Scientist: This site on a DUF4936 family protein combines exposed backbone, nonpolar side chains and charges of both signs, spread over a helix, a loop and a strand. How can a nanobody satisfy them together?

The target is: MNYYVYYKLDPERLGELRPAIEALFKAVEREFGVRGRWMRRRDDPATYMEVYEGIADEAAFEAMLGREGAKLGLPRKVERFVSA

The starting nanobody is: EVQLVESGGGLVQAGGFLRLSCELRGSTSINYGAAWFRQAPGKEREFVAGMNSVPYYAEFVKGRFTISRDNAKSTVYLQMSSLKPEDTAIYFCARSRIMSLLDKPEDADYWGRGTQVTVSS

Computed backbone of the complex, before any changes:
Amino acid sequence: MNYYVYYKLDPERLGELRPAIEALFKAVEREFGVRGRWMRRRDDPATYMEVYEGIADEAAFEAMLGREGAKLGLPRKVERFVSA
Amino acid sequence: EVQLVESGGGLVQAGGFLRLSCELRGSTSINYGAAWFRQAPGKEREFVAGMNSVPYYAEFVKGRFTISRDNAKSTVYLQMSSLKPEDTAIYFCARSRIMSLLDKPEDADYWGRGTQVTVSS
């Protein structure tokens, strides 16, 4: 399963959020073997996206994503995609 | 079986106040998105307020409504103040299986039956 997590953020929070996102990516890689990517929308630079592709254990990942994602204090949207 | 039970709707005068409640029954999970939507006669169901890890609101709310959660009671609340006749609608509770922003009807996995809010001038 592929997960795409996006939100708007206040640029003043980048200093605190970048290390937190990096820590989340490390935890996901350790537990699920998937490397996250942090992206910014080209035409709306306030919008950011986390990308996690190739997750096998959906229930465990979704639980971790909810628990650890809550620590960011952002209204995060989660979308799930499979190959077409 | 998951059920959402809304309560707290009613008739109120403009400028008035209501507190809506949505109880989740039949679930063992508390890591889920929650939101309130509303639908006036002849209109589409529209997003009002939601709660995942933080609250978020439709623009028309403009600080008049507050969403909150009580995990011990498996209940989400919508505190409505400064009510206007335009707020007259059936208010629906919605939930999703994952902790995600729930701001569109197609994002909901579960719906309540709704509770009527009527604001008189």

Colleague: Every structure and outcome here is computed, not measured. Initially, the binder's CDR2 covers the target loop around Pro75, while CDR3 follows the strand at Lys77 and Val78. Each step changes binder residues in the reference, the best design so far.

Scientist: Is the variant with leucine in place of both Val54 and Met99, and lysine in place of Asp103, going to bind worse?

Colleague: Yes, far worse by prediction, with no reliable placement. Val54 normally rests on the target loop, and Met99 only grazes the target. Asp103 forms a salt bridge with target Lys77, so lysine plausibly turns attraction into repulsion.

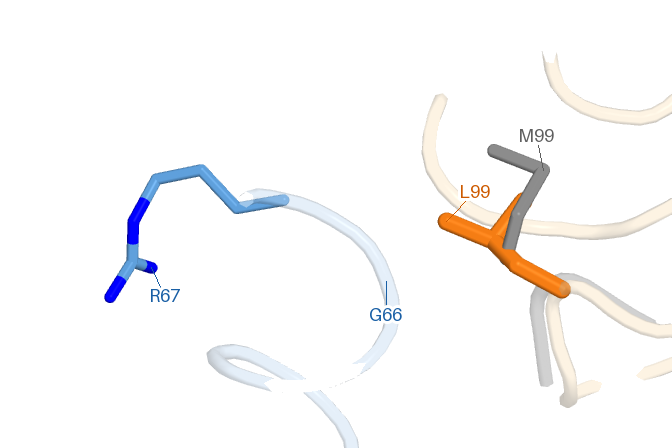
Leucine (orange) in place of Met99 (gray), overlaid on the reference pose by target Gly66 and Arg67 (blue). Only one of the repeated predictions is pictured each time, with dashes for its possible hydrogen bonds; a bond that most other predictions lack is treated as absent in the text.

Scientist: Is leucine in place of Met99, with lysine in place of Ser100, predicted to strengthen binding?

Colleague: No, it appears far weaker, and the pose becomes uncertain. Ser100 hydrogen-bonds to the backbone of target Val78, a close approach that a long, charged lysine probably cannot make.

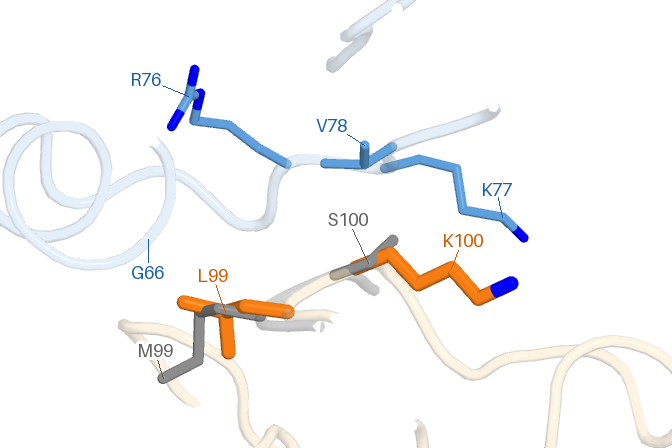
Leucine and lysine in place of Met99 and Ser100, overlaid on the reference pose by target Gly66 and Val78.

Scientist: Which direction does binding move with aspartate in place of Asn31 and tryptophan in place of Asn52?

Colleague: Sharply downward in the prediction, without a convincing pose. Asn31 in CDR1 only brushes the target, but Asn52 touches target Pro75 and hydrogen-bonds to the Arg76 backbone. Tryptophan may be too bulky there.

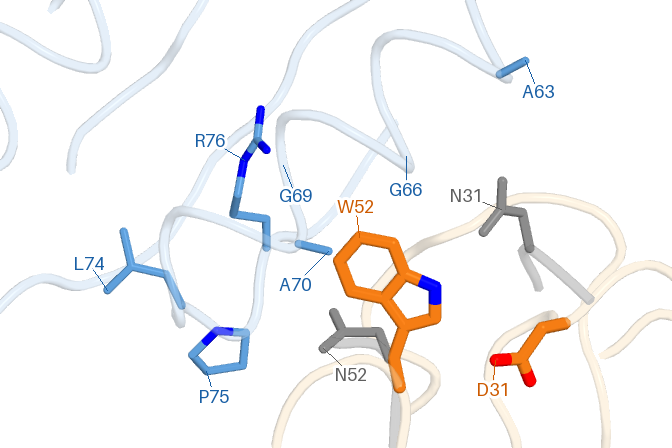
Aspartate and tryptophan in place of Asn31 and Asn52, near target Ala63, Pro75 and Arg76.

Scientist: Predict the outcome of glutamate in place of Ser53, methionine in place of Ile98 and tyrosine in place of Asp103.

Colleague: Complex formation is predicted to be strongly disfavoured, its geometry unresolved. The step risks Ser53's hydrogen bond to the backbone of target Leu74 and Ile98's fit against target Glu62 and Val78, and removes Asp103's charge.

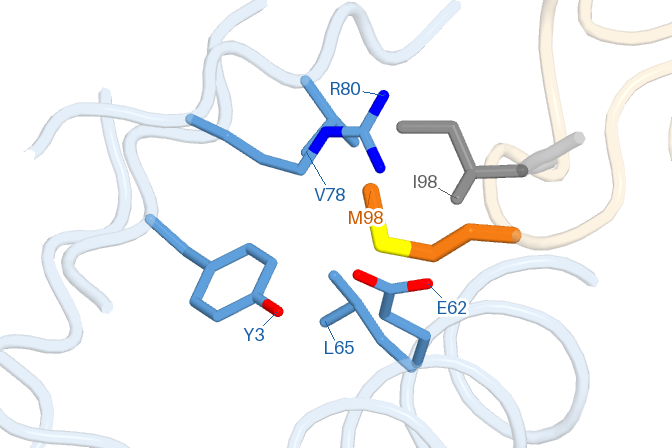
Methionine in place of Ile98, near target Glu62, Val78 and Arg80.

Scientist: Will histidine in place of Val54, with threonine in place of both Met99 and Asp107, make binding worse?

Colleague: Yes, predicted binding is far worse, with no settled pose. Asp107 also pairs with target Lys77, a salt bridge threonine cannot supply. The more polar histidine may also suit the target loop poorly.

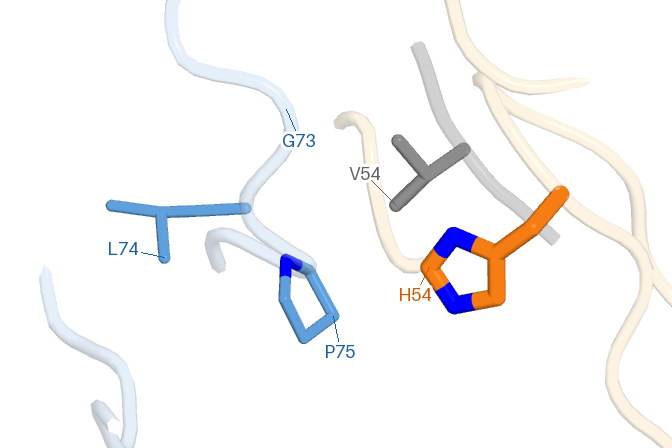
Histidine in place of Val54, near target Gly73, Leu74 and Pro75.

Scientist: Is stronger binding predicted with isoleucine in place of Val54, asparagine in place of Pro55 and phenylalanine in place of Ser100?

Colleague: No, it appears much weaker, and placement is unreliable. Phenylalanine lacks serine's hydroxyl and may crowd the target strand. Pro55 makes no lasting contact, though it could shape CDR2.

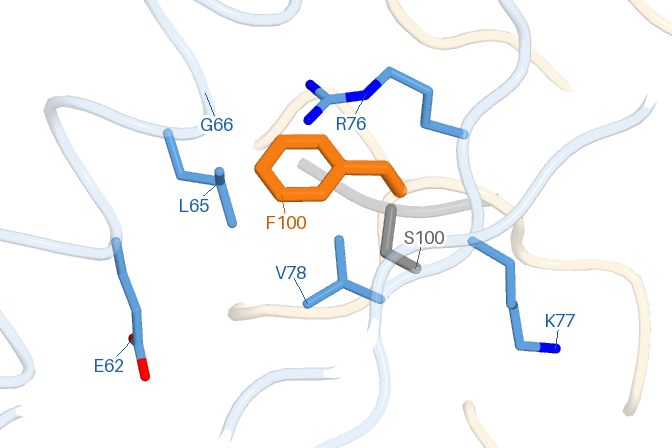
Phenylalanine in place of Ser100, overlaid on the reference pose by target Leu65 and Val78.

Scientist: Which way does binding move with tyrosine in place of Asn31, threonine in place of Ser100 and valine in place of Leu101?

Colleague: Upward, by prediction, and this becomes the reference. Thr100 keeps the hydrogen bond to target Val78. Val101 retains leucine's backbone bond with target Arg76 and contacts with Pro75 and Lys77, and now also rests against Arg76. Both side chains are beta-branched, which may favour an extended backbone beside the strand. Tyr31 has no consistent contact, but no single change can take the credit.

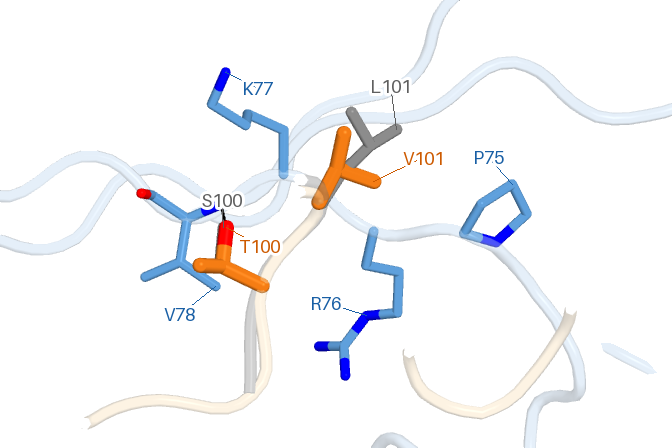
Threonine and valine in place of Ser100 and Leu101, along target Pro75 to Val78.

Scientist: Predict the effect of tyrosine in place of Ser53, asparagine in place of Ile98 and glutamate in place of Asp103.

Colleague: The complex is predicted to be heavily disfavoured, with no trustworthy pose. Tyrosine may crowd target Ala70, which Ser53 touches, and asparagine offers target Val78 less nonpolar surface. Glutamate keeps the charge but lengthens its reach.

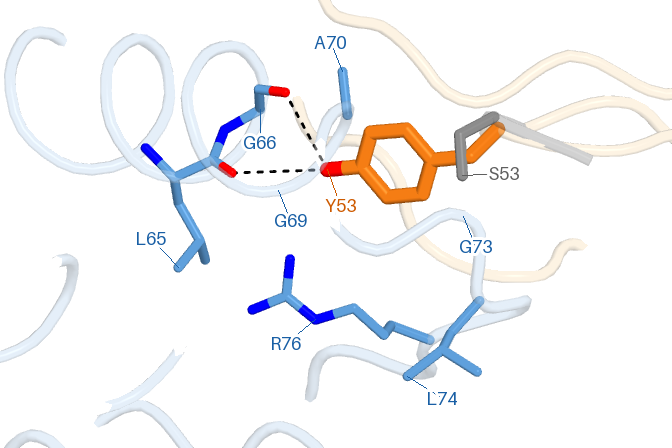
Tyrosine in place of Ser53, near target Ala70 and Leu74.

Scientist: Will phenylalanine in place of Ile98, with leucine in place of both Thr100 and Val101, bind worse?

Colleague: Yes, far worse as modelled, without a clear pose. The starting design accommodates Leu101, so suspicion falls more on the bulky ring or the loss of Thr100's hydroxyl.

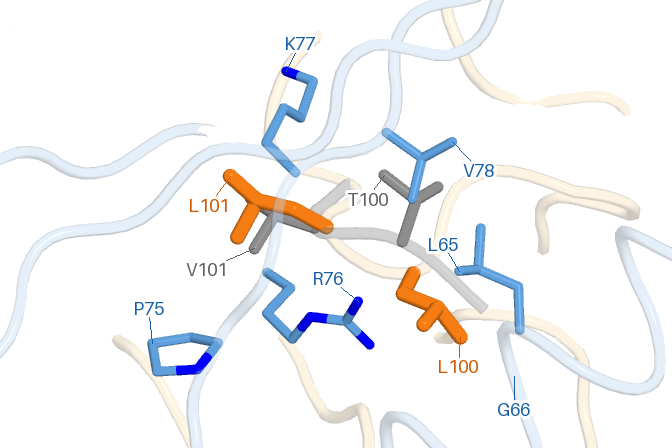
Leucines in place of Thr100 and Val101, overlaid on the reference pose along target Pro75 to Val78.

Scientist: Are methionine in place of Ser53, aspartate in place of Val54 and threonine in place of Val101 predicted to strengthen binding?

Colleague: No, it appears far weaker, and docking is uncertain. Both valines lie against target Pro75, whose nonpolar ring probably cannot repay the cost of stripping water from polar replacements.

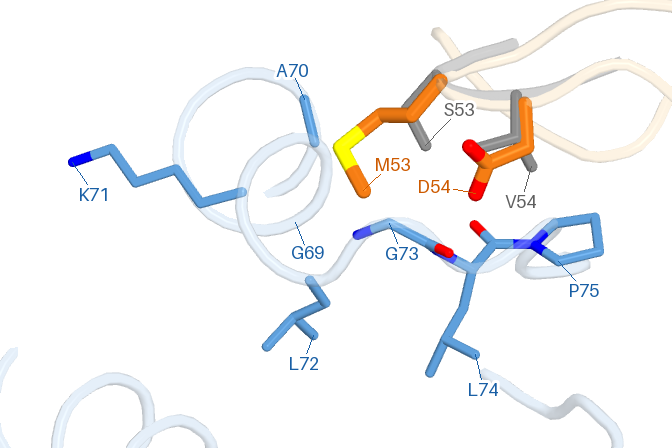
Methionine and aspartate in place of Ser53 and Val54, overlaid on the reference pose by target Ala70 and Pro75.

Scientist: Where does binding go with glycine in place of Tyr56 and tyrosine in place of Thr100?

Colleague: Steeply downward in the prediction, with no dependable arrangement. Glycine removes a CDR2 ring that leans on target Pro75, and tyrosine's hydroxyl probably sits too far out to replace threonine's.

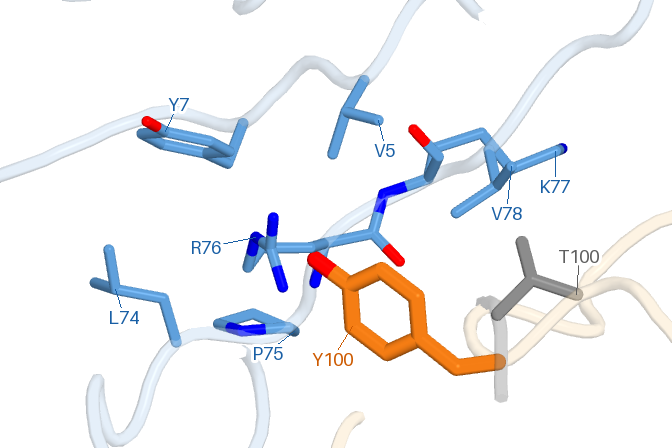
Tyrosine in place of Thr100, overlaid on the reference pose by target Arg76 and Val78.

Scientist: Predict the outcome of tyrosine in place of both Asn52 and Asp103, with leucine in place of Val54.

Colleague: Complex formation is predicted to be strongly disfavoured, and no firm pose emerges. Asn52 only skims the target loop in this reference, but larger residues in CDR2 may not fit. Tyrosine also cannot replace Asp103's salt bridge.

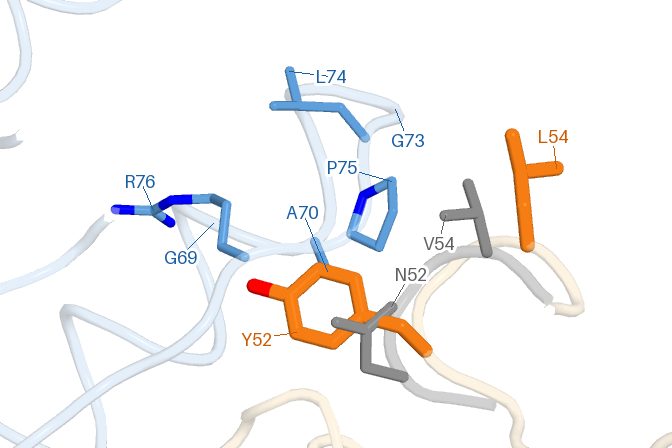
Tyrosine and leucine in place of Asn52 and Val54, near target Gly73 to Arg76.

Scientist: Is binding going to worsen with methionine in place of Ile98, isoleucine in place of Val101 and serine in place of Asp103?

Colleague: Yes, it is predicted to be far worse. Met98 additionally reaches target Arg80, and Ile101 adds a backbone hydrogen bond to target Lys77. But Ser103 loses the salt bridge, Val54 leaves target Leu74, and Tyr56 leaves target Pro75. Those losses seem to outweigh the gains.

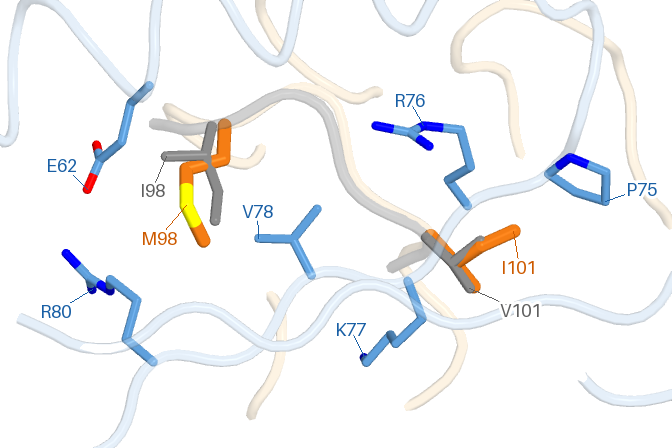
Methionine and isoleucine in place of Ile98 and Val101, near target Glu62, Lys77 and Arg80.

Scientist: Is tighter binding predicted with valine in place of Asn52, tryptophan in place of Thr100 and tyrosine in place of Val101?

Colleague: No, it appears much weaker, with the placement in doubt. Two large rings probably keep CDR3 from reaching the backbone of target Arg76 and Val78.

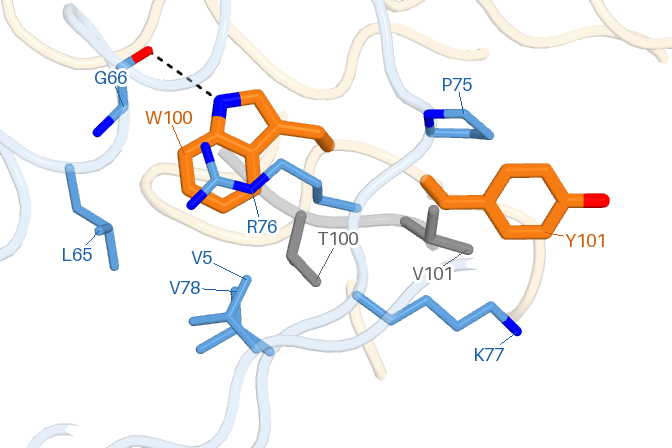
Tryptophan and tyrosine in place of Thr100 and Val101, along target Pro75 to Val78.

Scientist: Which direction does binding move with valine in place of both Ala34 and Leu102?

Colleague: Upward, as predicted, making this the reference. Neither position, in CDR1 and CDR3 respectively, steadily touches the target before or after. Elsewhere, Tyr31 settles against target Gly66, and Arg97 gains a salt bridge with target Glu62, though it also nears the target's like-charged Arg80. The valines may act indirectly by repositioning the binder's loops.

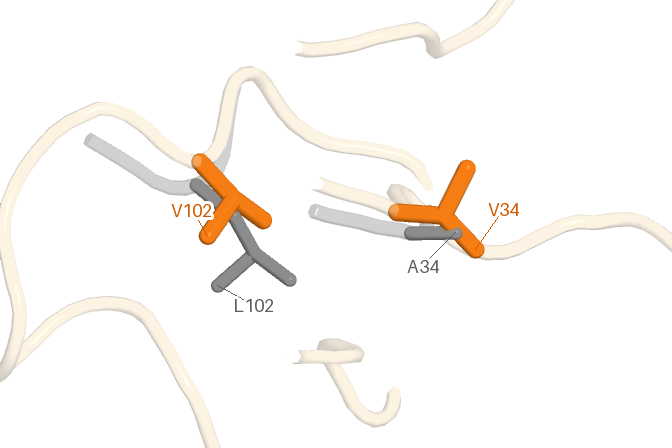
Valines in place of Ala34 and Leu102, with no target residue close enough to draw.

Scientist: Predict the effect of glutamate in place of Ser53 and leucine in place of Arg97.

Colleague: The complex is predicted to be greatly disfavoured. Glu53 keeps serine's contact with target Ala70 and adds Gly73, but Leu97 has no stable contact. Losing the salt bridge to target Glu62 is a plausible cause.

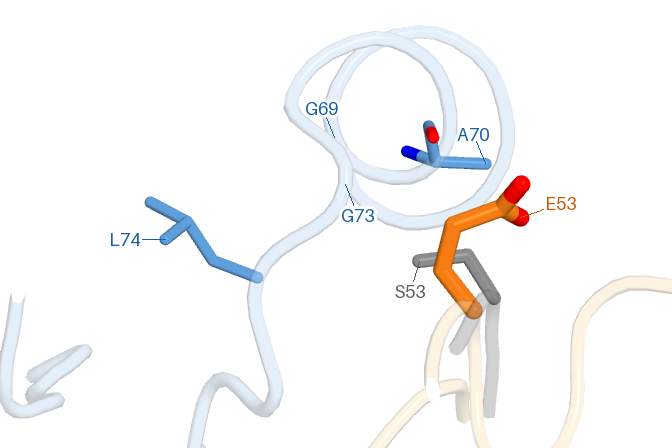
Glutamate in place of Ser53, near target Ala70 and Gly73.

Scientist: Will methionine in place of Asn52, with aspartate in place of Val101, bind worse?

Colleague: Yes, far worse by prediction, with no credible pose. Asn52's contacts are marginal, whereas Val101 lies snugly along target Pro75 to Lys77. Burying a carboxylate there may be costly despite the positive charges nearby.

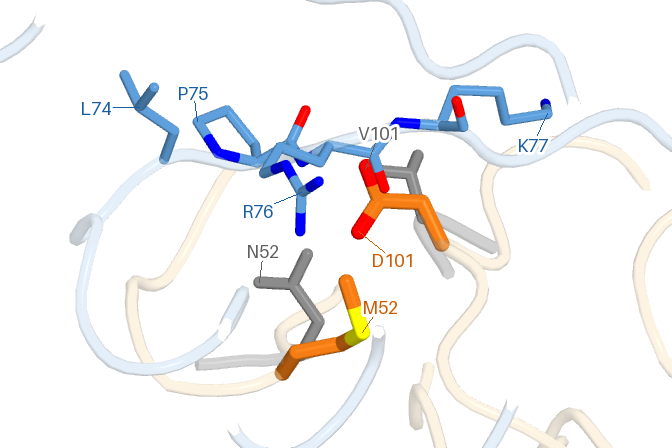
Methionine and aspartate in place of Asn52 and Val101, overlaid on the reference pose along target Leu74 to Lys77.

Scientist: Are leucine in place of Tyr31 and isoleucine in place of Val101 predicted to strengthen binding?

Colleague: No, it appears weaker. Leu31 keeps tyrosine's contacts with Gly66 and Arg67 on the target helix and adds Ala63, while Ile101 preserves valine's interactions. The contacts do not explain the decline.

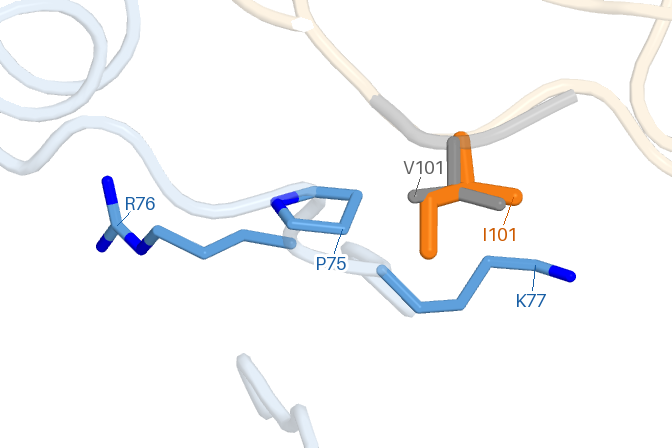
Isoleucine in place of Val101, beside target Pro75, Arg76 and Lys77.

Scientist: Which way does binding move with arginine in place of Tyr31, valine in place of Ile98 and tyrosine in place of Val101?

Colleague: Far downward in the prediction, leaving the pose undetermined. Arginine may repel target Arg67, valine may cover target Val78 less well, and tyrosine may obstruct the backbone pairing.

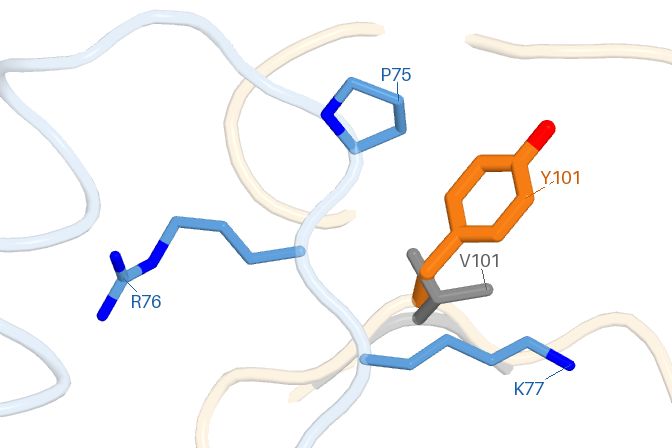
Tyrosine in place of Val101, beside target Pro75, Arg76 and Lys77.

Scientist: Which design is best overall?

Colleague: The one carrying Tyr31, Val34, Thr100, Val101 and Val102. Its predicted binding is far better than the starting design's, and its interface is confidently modelled.

Its sequence is: EVQLVESGGGLVQAGGFLRLSCELRGSTSIYYGVAWFRQAPGKEREFVAGMNSVPYYAEFVKGRFTISRDNAKSTVYLQMSSLKPEDTAIYFCARSRIMTVVDKPEDADYWGRGTQVTVSS

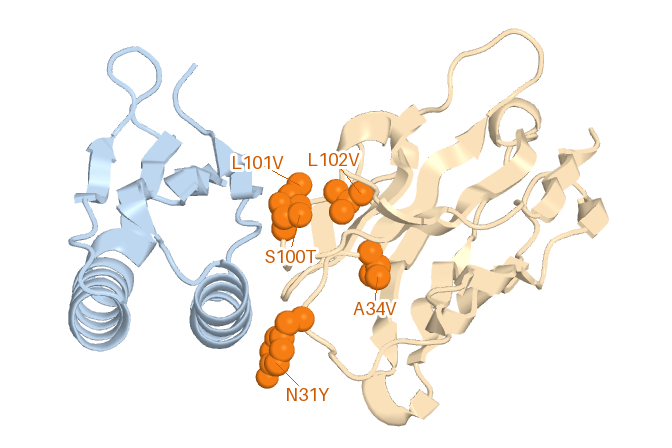
The final complex, target pale blue and binder pale orange, with side chains that differ from the start as orange spheres.

Scientist: So what does this target want from a binder?

Colleague: The predictions favour compact CDR3 residues along the target strand: a small hydroxyl at binder position 100 for the backbone of target Val78, valine at 101 pairing backbones with target Arg76, and nonpolar Ile98 alongside. They favour complementary charges, with Asp103 and Asp107 facing target Lys77 and Arg97 facing target Glu62. Small Ser53 and nonpolar Val54 cover target Ala70 and the loop, while Tyr31 meets the helix, perhaps helped indirectly by Val34 and Val102.

They disfavour variants that remove those salt bridges, enlarge positions 52 to 54 or 100, or put a charge or aromatic ring at 101. Because the changes come in groups, each preference for a single position remains an inference.